Designing an antibody against a Bacteroidia HPt domain

A tryptophan on a helix is the most distinctive residue of this site on an HPt domain-containing protein from Bacteroidia. The binder is an antibody Fv. Nothing here is measured in a lab: structures and outcomes alike are computed predictions.

Target: MLAEIKKQFYNDTLRELEGINGKLSAEELPVNEHAVIAEKIFTISHQISGTGPMLGFNSSSVLSRKLEKTFYHIRSGEREITPQLLWQTKRAIEAIIKAISEENSQKEF

Starting design: VH: EVQLVESGGGVVQPGRSLRLSCAASEFTFSSYYMHWVRQAPGKGLEWVALIWSDGSRKYYADSVKGRFTISRDNSKNTLYLQMNSLRAEDTAVYYCARSSIRAGRTSGGMDVWGQGTTVTVSS VL: EIVMTQSPAFMSATPGDKVNISCKASQDILIYANWYQQKPGEAAIFIIQESSTLLPGISPRFSGSGYGTDFTLTINNIESEDAAYYFCLQSFSPPLTFGGGTKVEIK

Backbone model:
Amino acid sequence: MLAEIKKQFYNDTLRELEGINGKLSAEELPVNEHAVIAEKIFTISHQISGTGPMLGFNSSSVLSRKLEKTFYHIRSGEREITPQLLWQTKRAIEAIIKAISEENSQKEF
Amino acid sequence: EVQLVESGGGVVQPGRSLRLSCAASEFTFSSYYMHWVRQAPGKGLEWVALIWSDGSRKYYADSVKGRFTISRDNSKNTLYLQMNSLRAEDTAVYYCARSSIRAGRTSGGMDVWGQGTTVTVSS
Amino acid sequence: EIVMTQSPAFMSATPGDKVNISCKASQDILIYANWYQQKPGEAAIFIIQESSTLLPGISPRFSGSGYGTDFTLTINNIESEDAAYYFCLQSFSPPLTFGGGTKVEIK
């Protein structure tokens, strides 16, 4: 059952991350969509950082905690979404995808 | 084989303009982010500019922002660099480079480089 | 702007040596350090992508490591053909920035 839980978490998480990455790759991201995408990014990064370690997703959880902290401040209005932040966020999401995929492929000991 | 060929370099006085071109062949040009990189004589590499595959976003080094404009014409498989208000410190070999991964992922490194074209800004 | 500080600026090696080149970022760039080799009069060649990924066609004697701010290019069993300039590049955030370069000579 733990292996099935890990597999389901991985598949759901990857699907969400790829969806967010796709929206960040769009030619334009209108300002009125910033709040929606910010909430999605915060939510998924919070879920990974919280649940990931117990399922063996340690590196992806560390990366996600950094992203979660950034988007906590965006949600609170303390930071703006800028073009540079969107670029950096896309890089962070791509790094999380790489890490979680590698961790999903690792043998259990 | 994938090729990038730069042209348009030359000797110009400070304050003048030049336009560089980069002809791409043997790959789907419209599917890649493209870069300009320069190297002053005896110096290291300096990244200059990046353009998205559809031309919708452009990024510049601080040293050239406001003076240089990167552009592309996907129907002609050509990348451009418009260089205005040239300064002595813009003297360099200018390389055109292709992103190592296709658009849809953030641009990685630069896997294919042209041979370079030389720009000399001298009074 | 993210500054990439590369060291040493120059080194001399003997064939068979193991060589390490350091690149330090002025801020956390996750895995997004890249390494290039450049011989005089030539365009650069991409050797290591995203900290540790060896590009196709590059000798497995080259390897990369690092995360965050500290990155290393390693050349094992160095050969005379490895004499070149080596540059790191951060691709985490525009403007993209190169390190200052390391000249490697072979005795």

H: and L: mark the binder's heavy and light chains, each numbered sequentially; unprefixed residues are the target's. Initially, the light chain covers the helix bearing W87, R91 and A95, while CDR-H2 reaches the loop around E27.

1. Gain, loss or no change from L:P94L? No predicted change, so it is not kept. In CDR-L3, leucine rests on W87 and hydrogen-bonds to Q84 through its backbone, just as proline does. The proline ring seems dispensable.

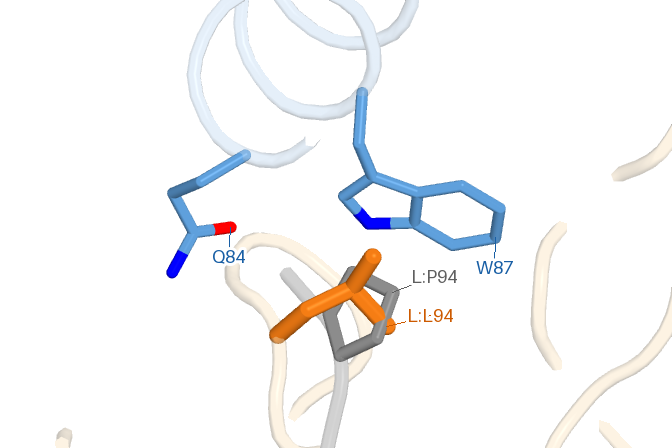
L:P94L beside Q84 and W87, with the old side chain gray, the new one orange and target residues blue. Each close-up shows one of several predicted models, with close polar atoms joined by dashes; some don't hold up in repeat predictions, and the text doesn't count them.

2. Does the H:W52F + H:S56A + H:G108Y mutant bind better or worse? Far better, by prediction, and it becomes the best design so far. In CDR-H2, position 52 trades S25 for W87, and position 56 lets go of E27. In CDR-H3, tyrosine lies against W87 and R91 where glycine only grazed R91. Aromatic cover for W87 plausibly helps, though no replacement is tested alone.

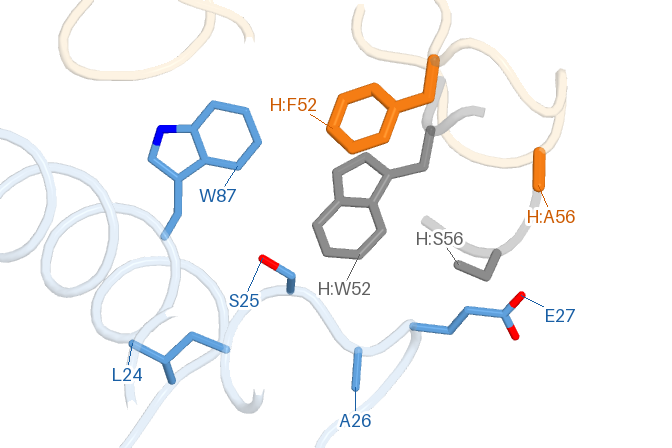
H:W52F + H:S56A with S25, E27 and W87.

3. What does L:S91D do to the complex? It is predicted to strengthen it, and is kept. The CDR-L3 serine hydrogen-bonds to R91 through its backbone. Aspartate retains that bond, adds a backbone bond to W87 and forms a salt bridge with R91. Pairing opposite charges probably explains the gain.

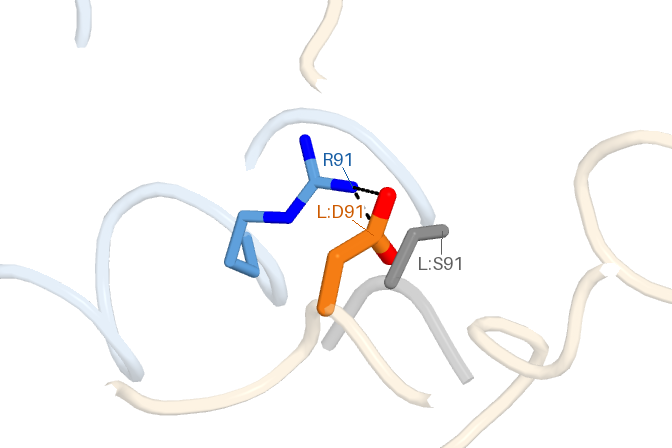
L:S91D beside R91.

4. Were the binder to carry L:Y32R, how would it fare? Likely far worse than the best design so far, so it is dropped. The CDR-L1 tyrosine lies on R91 and A95 and hydrogen-bonds to their backbones. With arginine, the complex cannot be modelled reliably. Losing the ring and placing a positive charge beside R91 may both hurt.

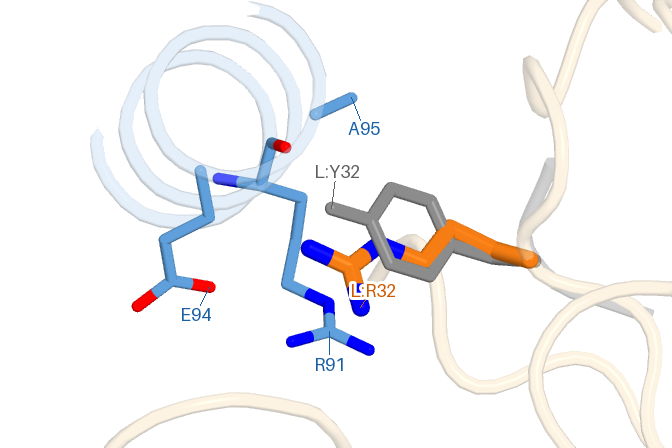
L:Y32R overlaid on the earlier pose, with R91, E94 and A95.

5. Gain, loss or no change from L:D28S + L:L30M + L:E50S? A predicted loss, and the mutant is set aside. Methionine in CDR-L1 extends leucine's contact with A92 to L63 and A95. The serines, however, remove the salt bridges from L:D28 to K66 and from L:E50, in CDR-L2, to K98. Those pairings may outweigh the extra packing.

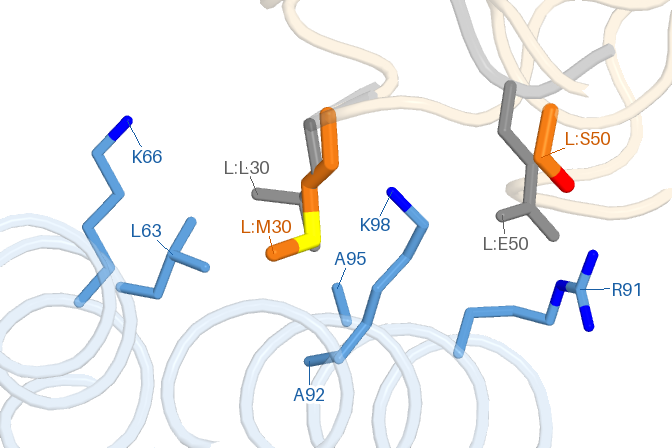
L:L30M + L:E50S with L63, A92, A95 and K98.

6. Is the H:S53P + H:D54K + H:T106Y mutant a stronger or weaker binder than the best design so far? It is predicted to be stronger, and all three replacements are carried forward. In CDR-H2, proline only brushes E27, but lysine replaces an aspartate that sat uncomfortably near this acid, and adds packing and a backbone hydrogen bond. In CDR-H3, tyrosine meets E94 and bonds to R91 through its backbone, where threonine had lost steady contact. Relieved repulsion and added contact may both contribute.

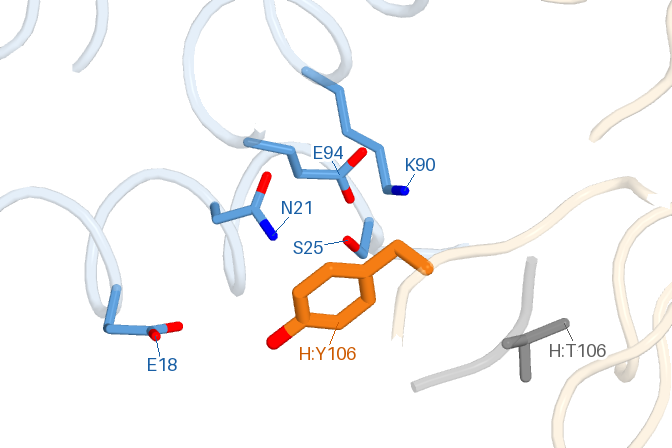
H:T106Y with K90 and E94, the old binder overlaid on the new pose.

7. What does H:Y106N + L:F92L + L:S93N do to the complex? It weakens it in the model and is discarded. H:N106 gives up R91 and E94 and merely skims K90. In CDR-L3, leucine keeps R91 and gains a backbone bond to W87 but loses Q88, while asparagine repeats serine's bonds to Q84 and Q88. The lost rings are the likelier cause.

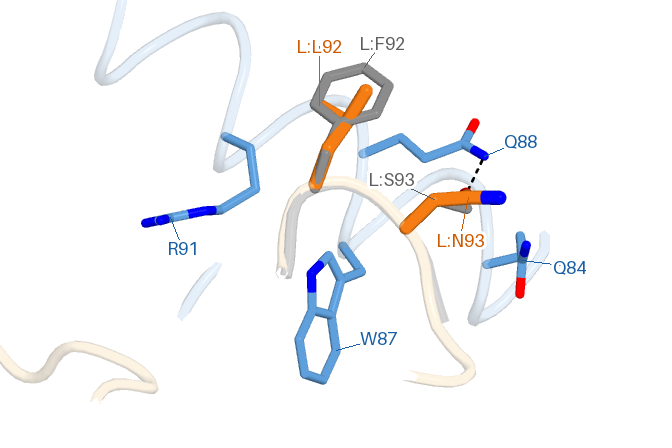
L:F92L + L:S93N with Q84, W87, Q88 and R91.

8. How would a binder carrying H:Y106H + H:Y108H + L:Y32H fare? Likely worse, so the tyrosines stay. H:H106 hardly reaches the helix, H:H108 keeps W87 but loses K90 and R91, and L:H32 keeps R91 but loses A95. The smaller, more polar rings seem to cover this surface less well.

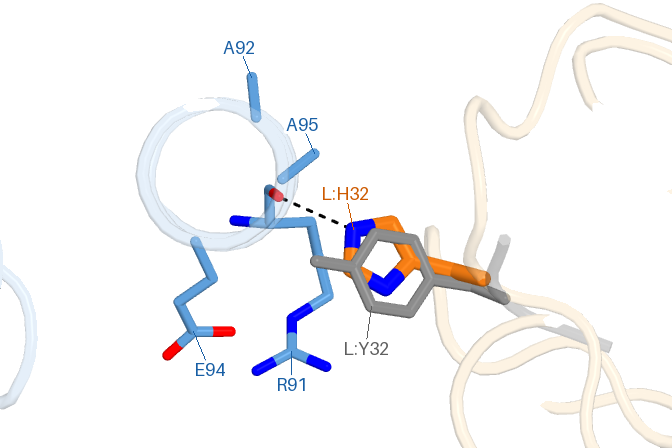
L:Y32H with R91, E94 and A95.

9. Gain, loss or no change from H:Y59K + L:F92Q + L:P94M? A large predicted loss; none is kept. The CDR-H2 tyrosine sits against P83 and W87 and bonds to the P83 backbone, whereas lysine finds no lasting partner. L:Q92 loses the packing on Q88 and R91, and L:M94 holds W87 but not Q84. Swapping rings for flexible polar side chains probably loosens the fit around W87.

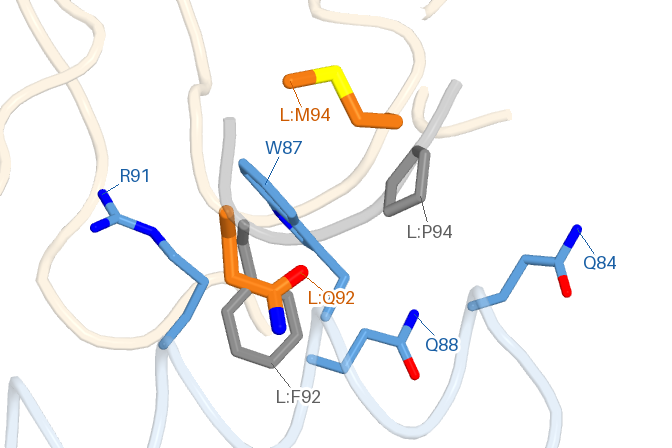
L:F92Q + L:P94M with Q84, W87, Q88 and R91.

10. Does the H:P53N + H:Y59I + L:Y32K mutant bind better or worse? Far worse, as predicted here, and it is dropped. No dependable pose emerges, so new contacts are unknown. It removes the tyrosines facing W87 and R91, plus a proline with little contact. Lysine at L:32 echoes the earlier arginine, though the blame cannot be apportioned.

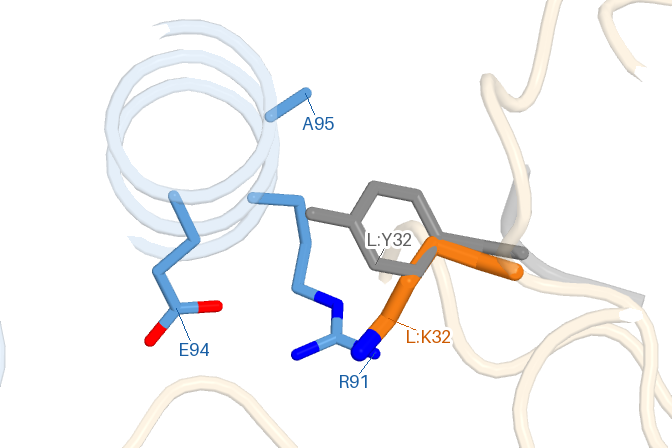
L:Y32K overlaid on the earlier pose, with R91, E94 and A95.

11. What does H:G55S do to the complex's predicted strength? Nothing notable, and glycine stays. Both residues only graze E27 from CDR-H2, so the added hydroxyl apparently has little to do.

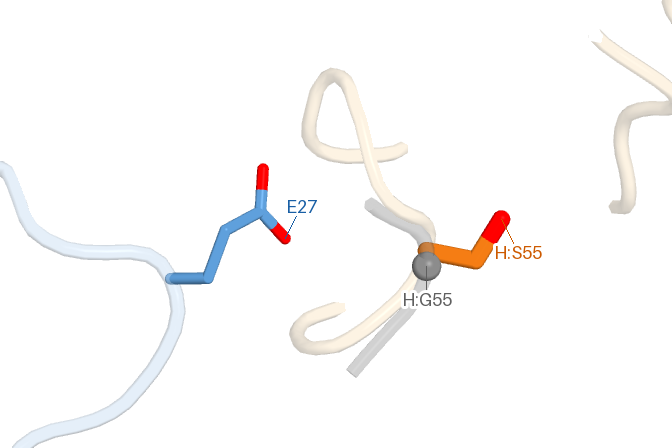
H:G55S beside E27.

12. Were the binder to carry L:I31L + L:Y32W + L:P94V, how would it fare? Likely better, and this becomes the best design so far. In CDR-L1, leucine settles on A95 and K98, where isoleucine only brushed K98. Tryptophan loses the bond to the A95 backbone but spreads across R91, E94 and A95. Valine keeps proline's packing on Q84 and W87 without its backbone bond. Broader packing may explain the shared gain.

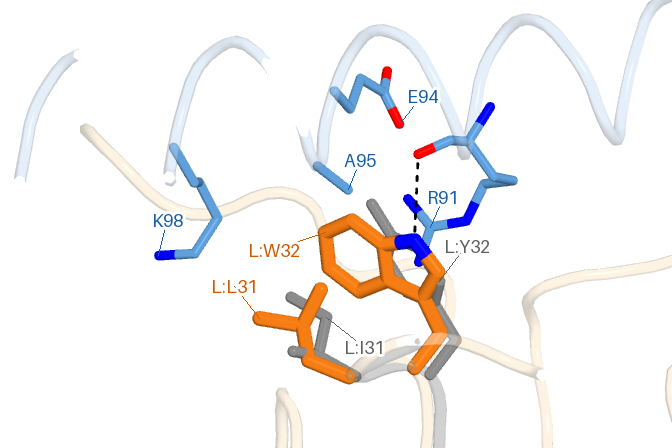
L:I31L + L:Y32W with R91, E94, A95 and K98.

13. Gain, loss or no change from L:S93N? No predicted change, so serine stays. Asparagine hydrogen-bonds to Q88, which serine now scarcely reaches, perhaps merely replacing a bond to water. This suggests the other replacements caused mutant 7's loss.

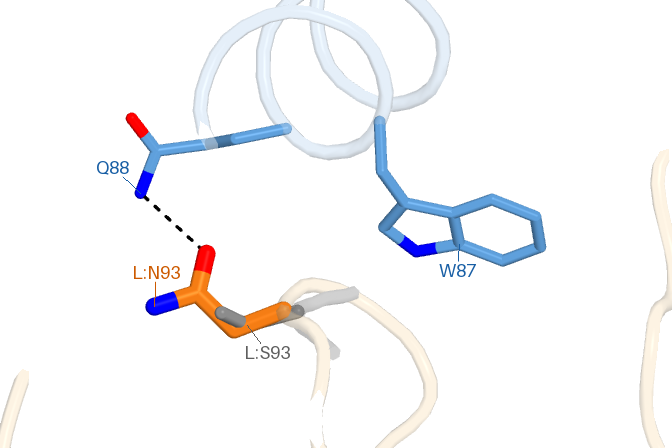
L:S93N beside W87 and Q88.

14. Does the H:A56K + H:Y108G + L:W32F mutant hold the target more or less tightly than the best design so far? Neither; it is predicted to be about the same and is not adopted. Lysine repeats alanine's contacts with E27. Glycine surrenders tyrosine's hold on W87, K90, R91 and E94, and phenylalanine retains only packing on R91 and A95. H:Y106 shifts onto W87 and R91, which may compensate.

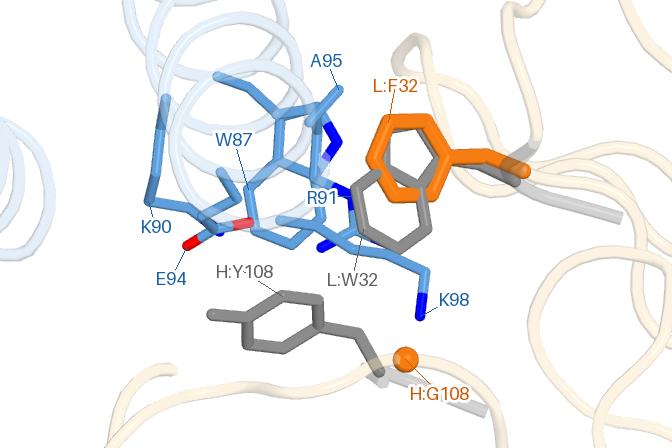
H:Y108G + L:W32F with W87, K90, R91, E94 and A95.

15. What does H:A56R + H:R57I + H:Y106M do to the complex? It is expected to weaken it, and is left behind. H:R56 gains a salt bridge to E28, and methionine preserves tyrosine's contacts with R91, E94 and I97. But isoleucine in CDR-H2 cannot make H:R57's hydrogen bonds to the L24 and A26 backbones, the most plausible cost.

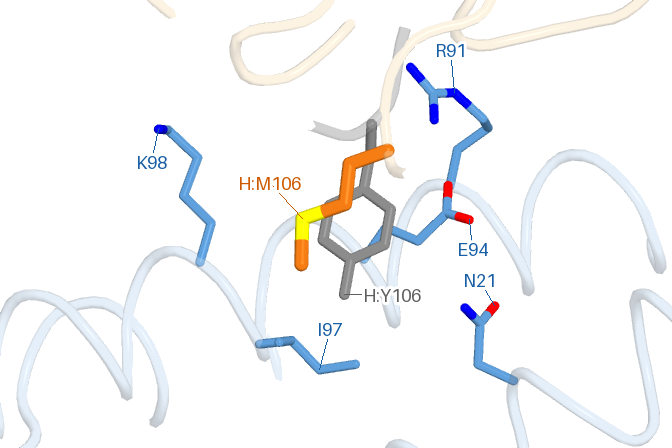
H:Y106M with R91, E94 and I97.

16. How would a binder carrying H:L50R + H:Y106F + H:Y108I fare? Likely far worse, so it is dropped. In CDR-H2, arginine touches W87 as leucine does, and H:F106 keeps tyrosine's contacts. H:I108 loses K90 and E94, but glycine was tolerated there, so contacts alone do not explain so large a fall. Burying a charge beside W87 is one possibility.

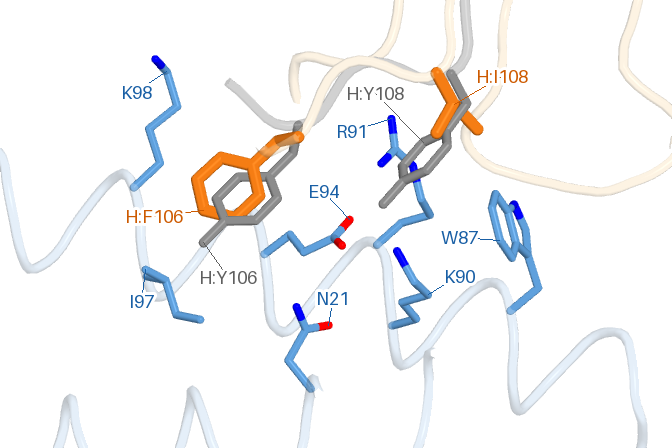
H:Y106F + H:Y108I with W87, K90, R91 and E94.

The best design overall is mutant 12, predicted to bind far better than the start, with a confidently modelled interface. It carries H:W52F + H:S53P + H:D54K + H:S56A + H:T106Y + H:G108Y and L:I31L + L:Y32W + L:S91D + L:P94V.

Final design: VH: EVQLVESGGGVVQPGRSLRLSCAASEFTFSSYYMHWVRQAPGKGLEWVALIFPKGARKYYADSVKGRFTISRDNSKNTLYLQMNSLRAEDTAVYYCARSSIRAGRYSYGMDVWGQGTTVTVSS VL: EIVMTQSPAFMSATPGDKVNISCKASQDILLWANWYQQKPGEAAIFIIQESSTLLPGISPRFSGSGYGTDFTLTINNIESEDAAYYFCLQDFSVPLTFGGGTKVEIK

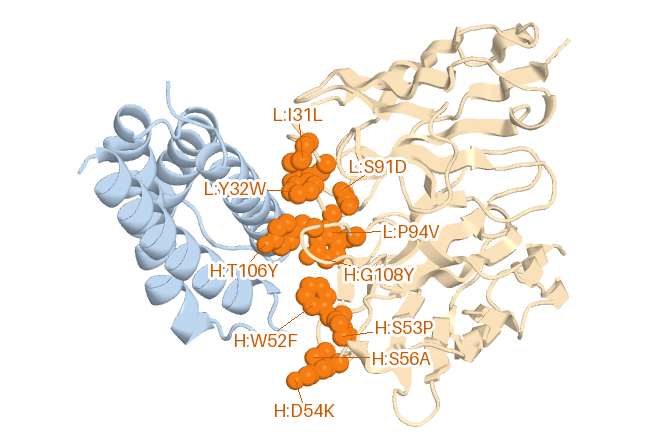
The whole final complex, with the target pale blue, the binder pale orange and side chains that differ from the start as orange spheres.

So what does this target want? The predictions favor surrounding W87 with nonpolar and aromatic side chains: H:L50, H:F52, H:Y59 and H:Y108. For R91, they favor an acid at L:91 and large neutral rings at L:32 and L:92. Tyrosine at H:106 covers E94 and I97, and leucine at L:31 reaches A95 and K98. At the edges, they favor acids at L:28 and L:50 facing K66 and K98, and arginine at H:57 bonding to the backbone of L24 and A26. H:55, L:93 and L:94 appear more forgiving.

The predictions argue against positive charge at L:32, an acid at H:54 beside E27, and stripping several rings at once. Most of these preferences come from combined replacements; the clearest single lessons are to place aspartate at L:91 and keep arginine out of L:32.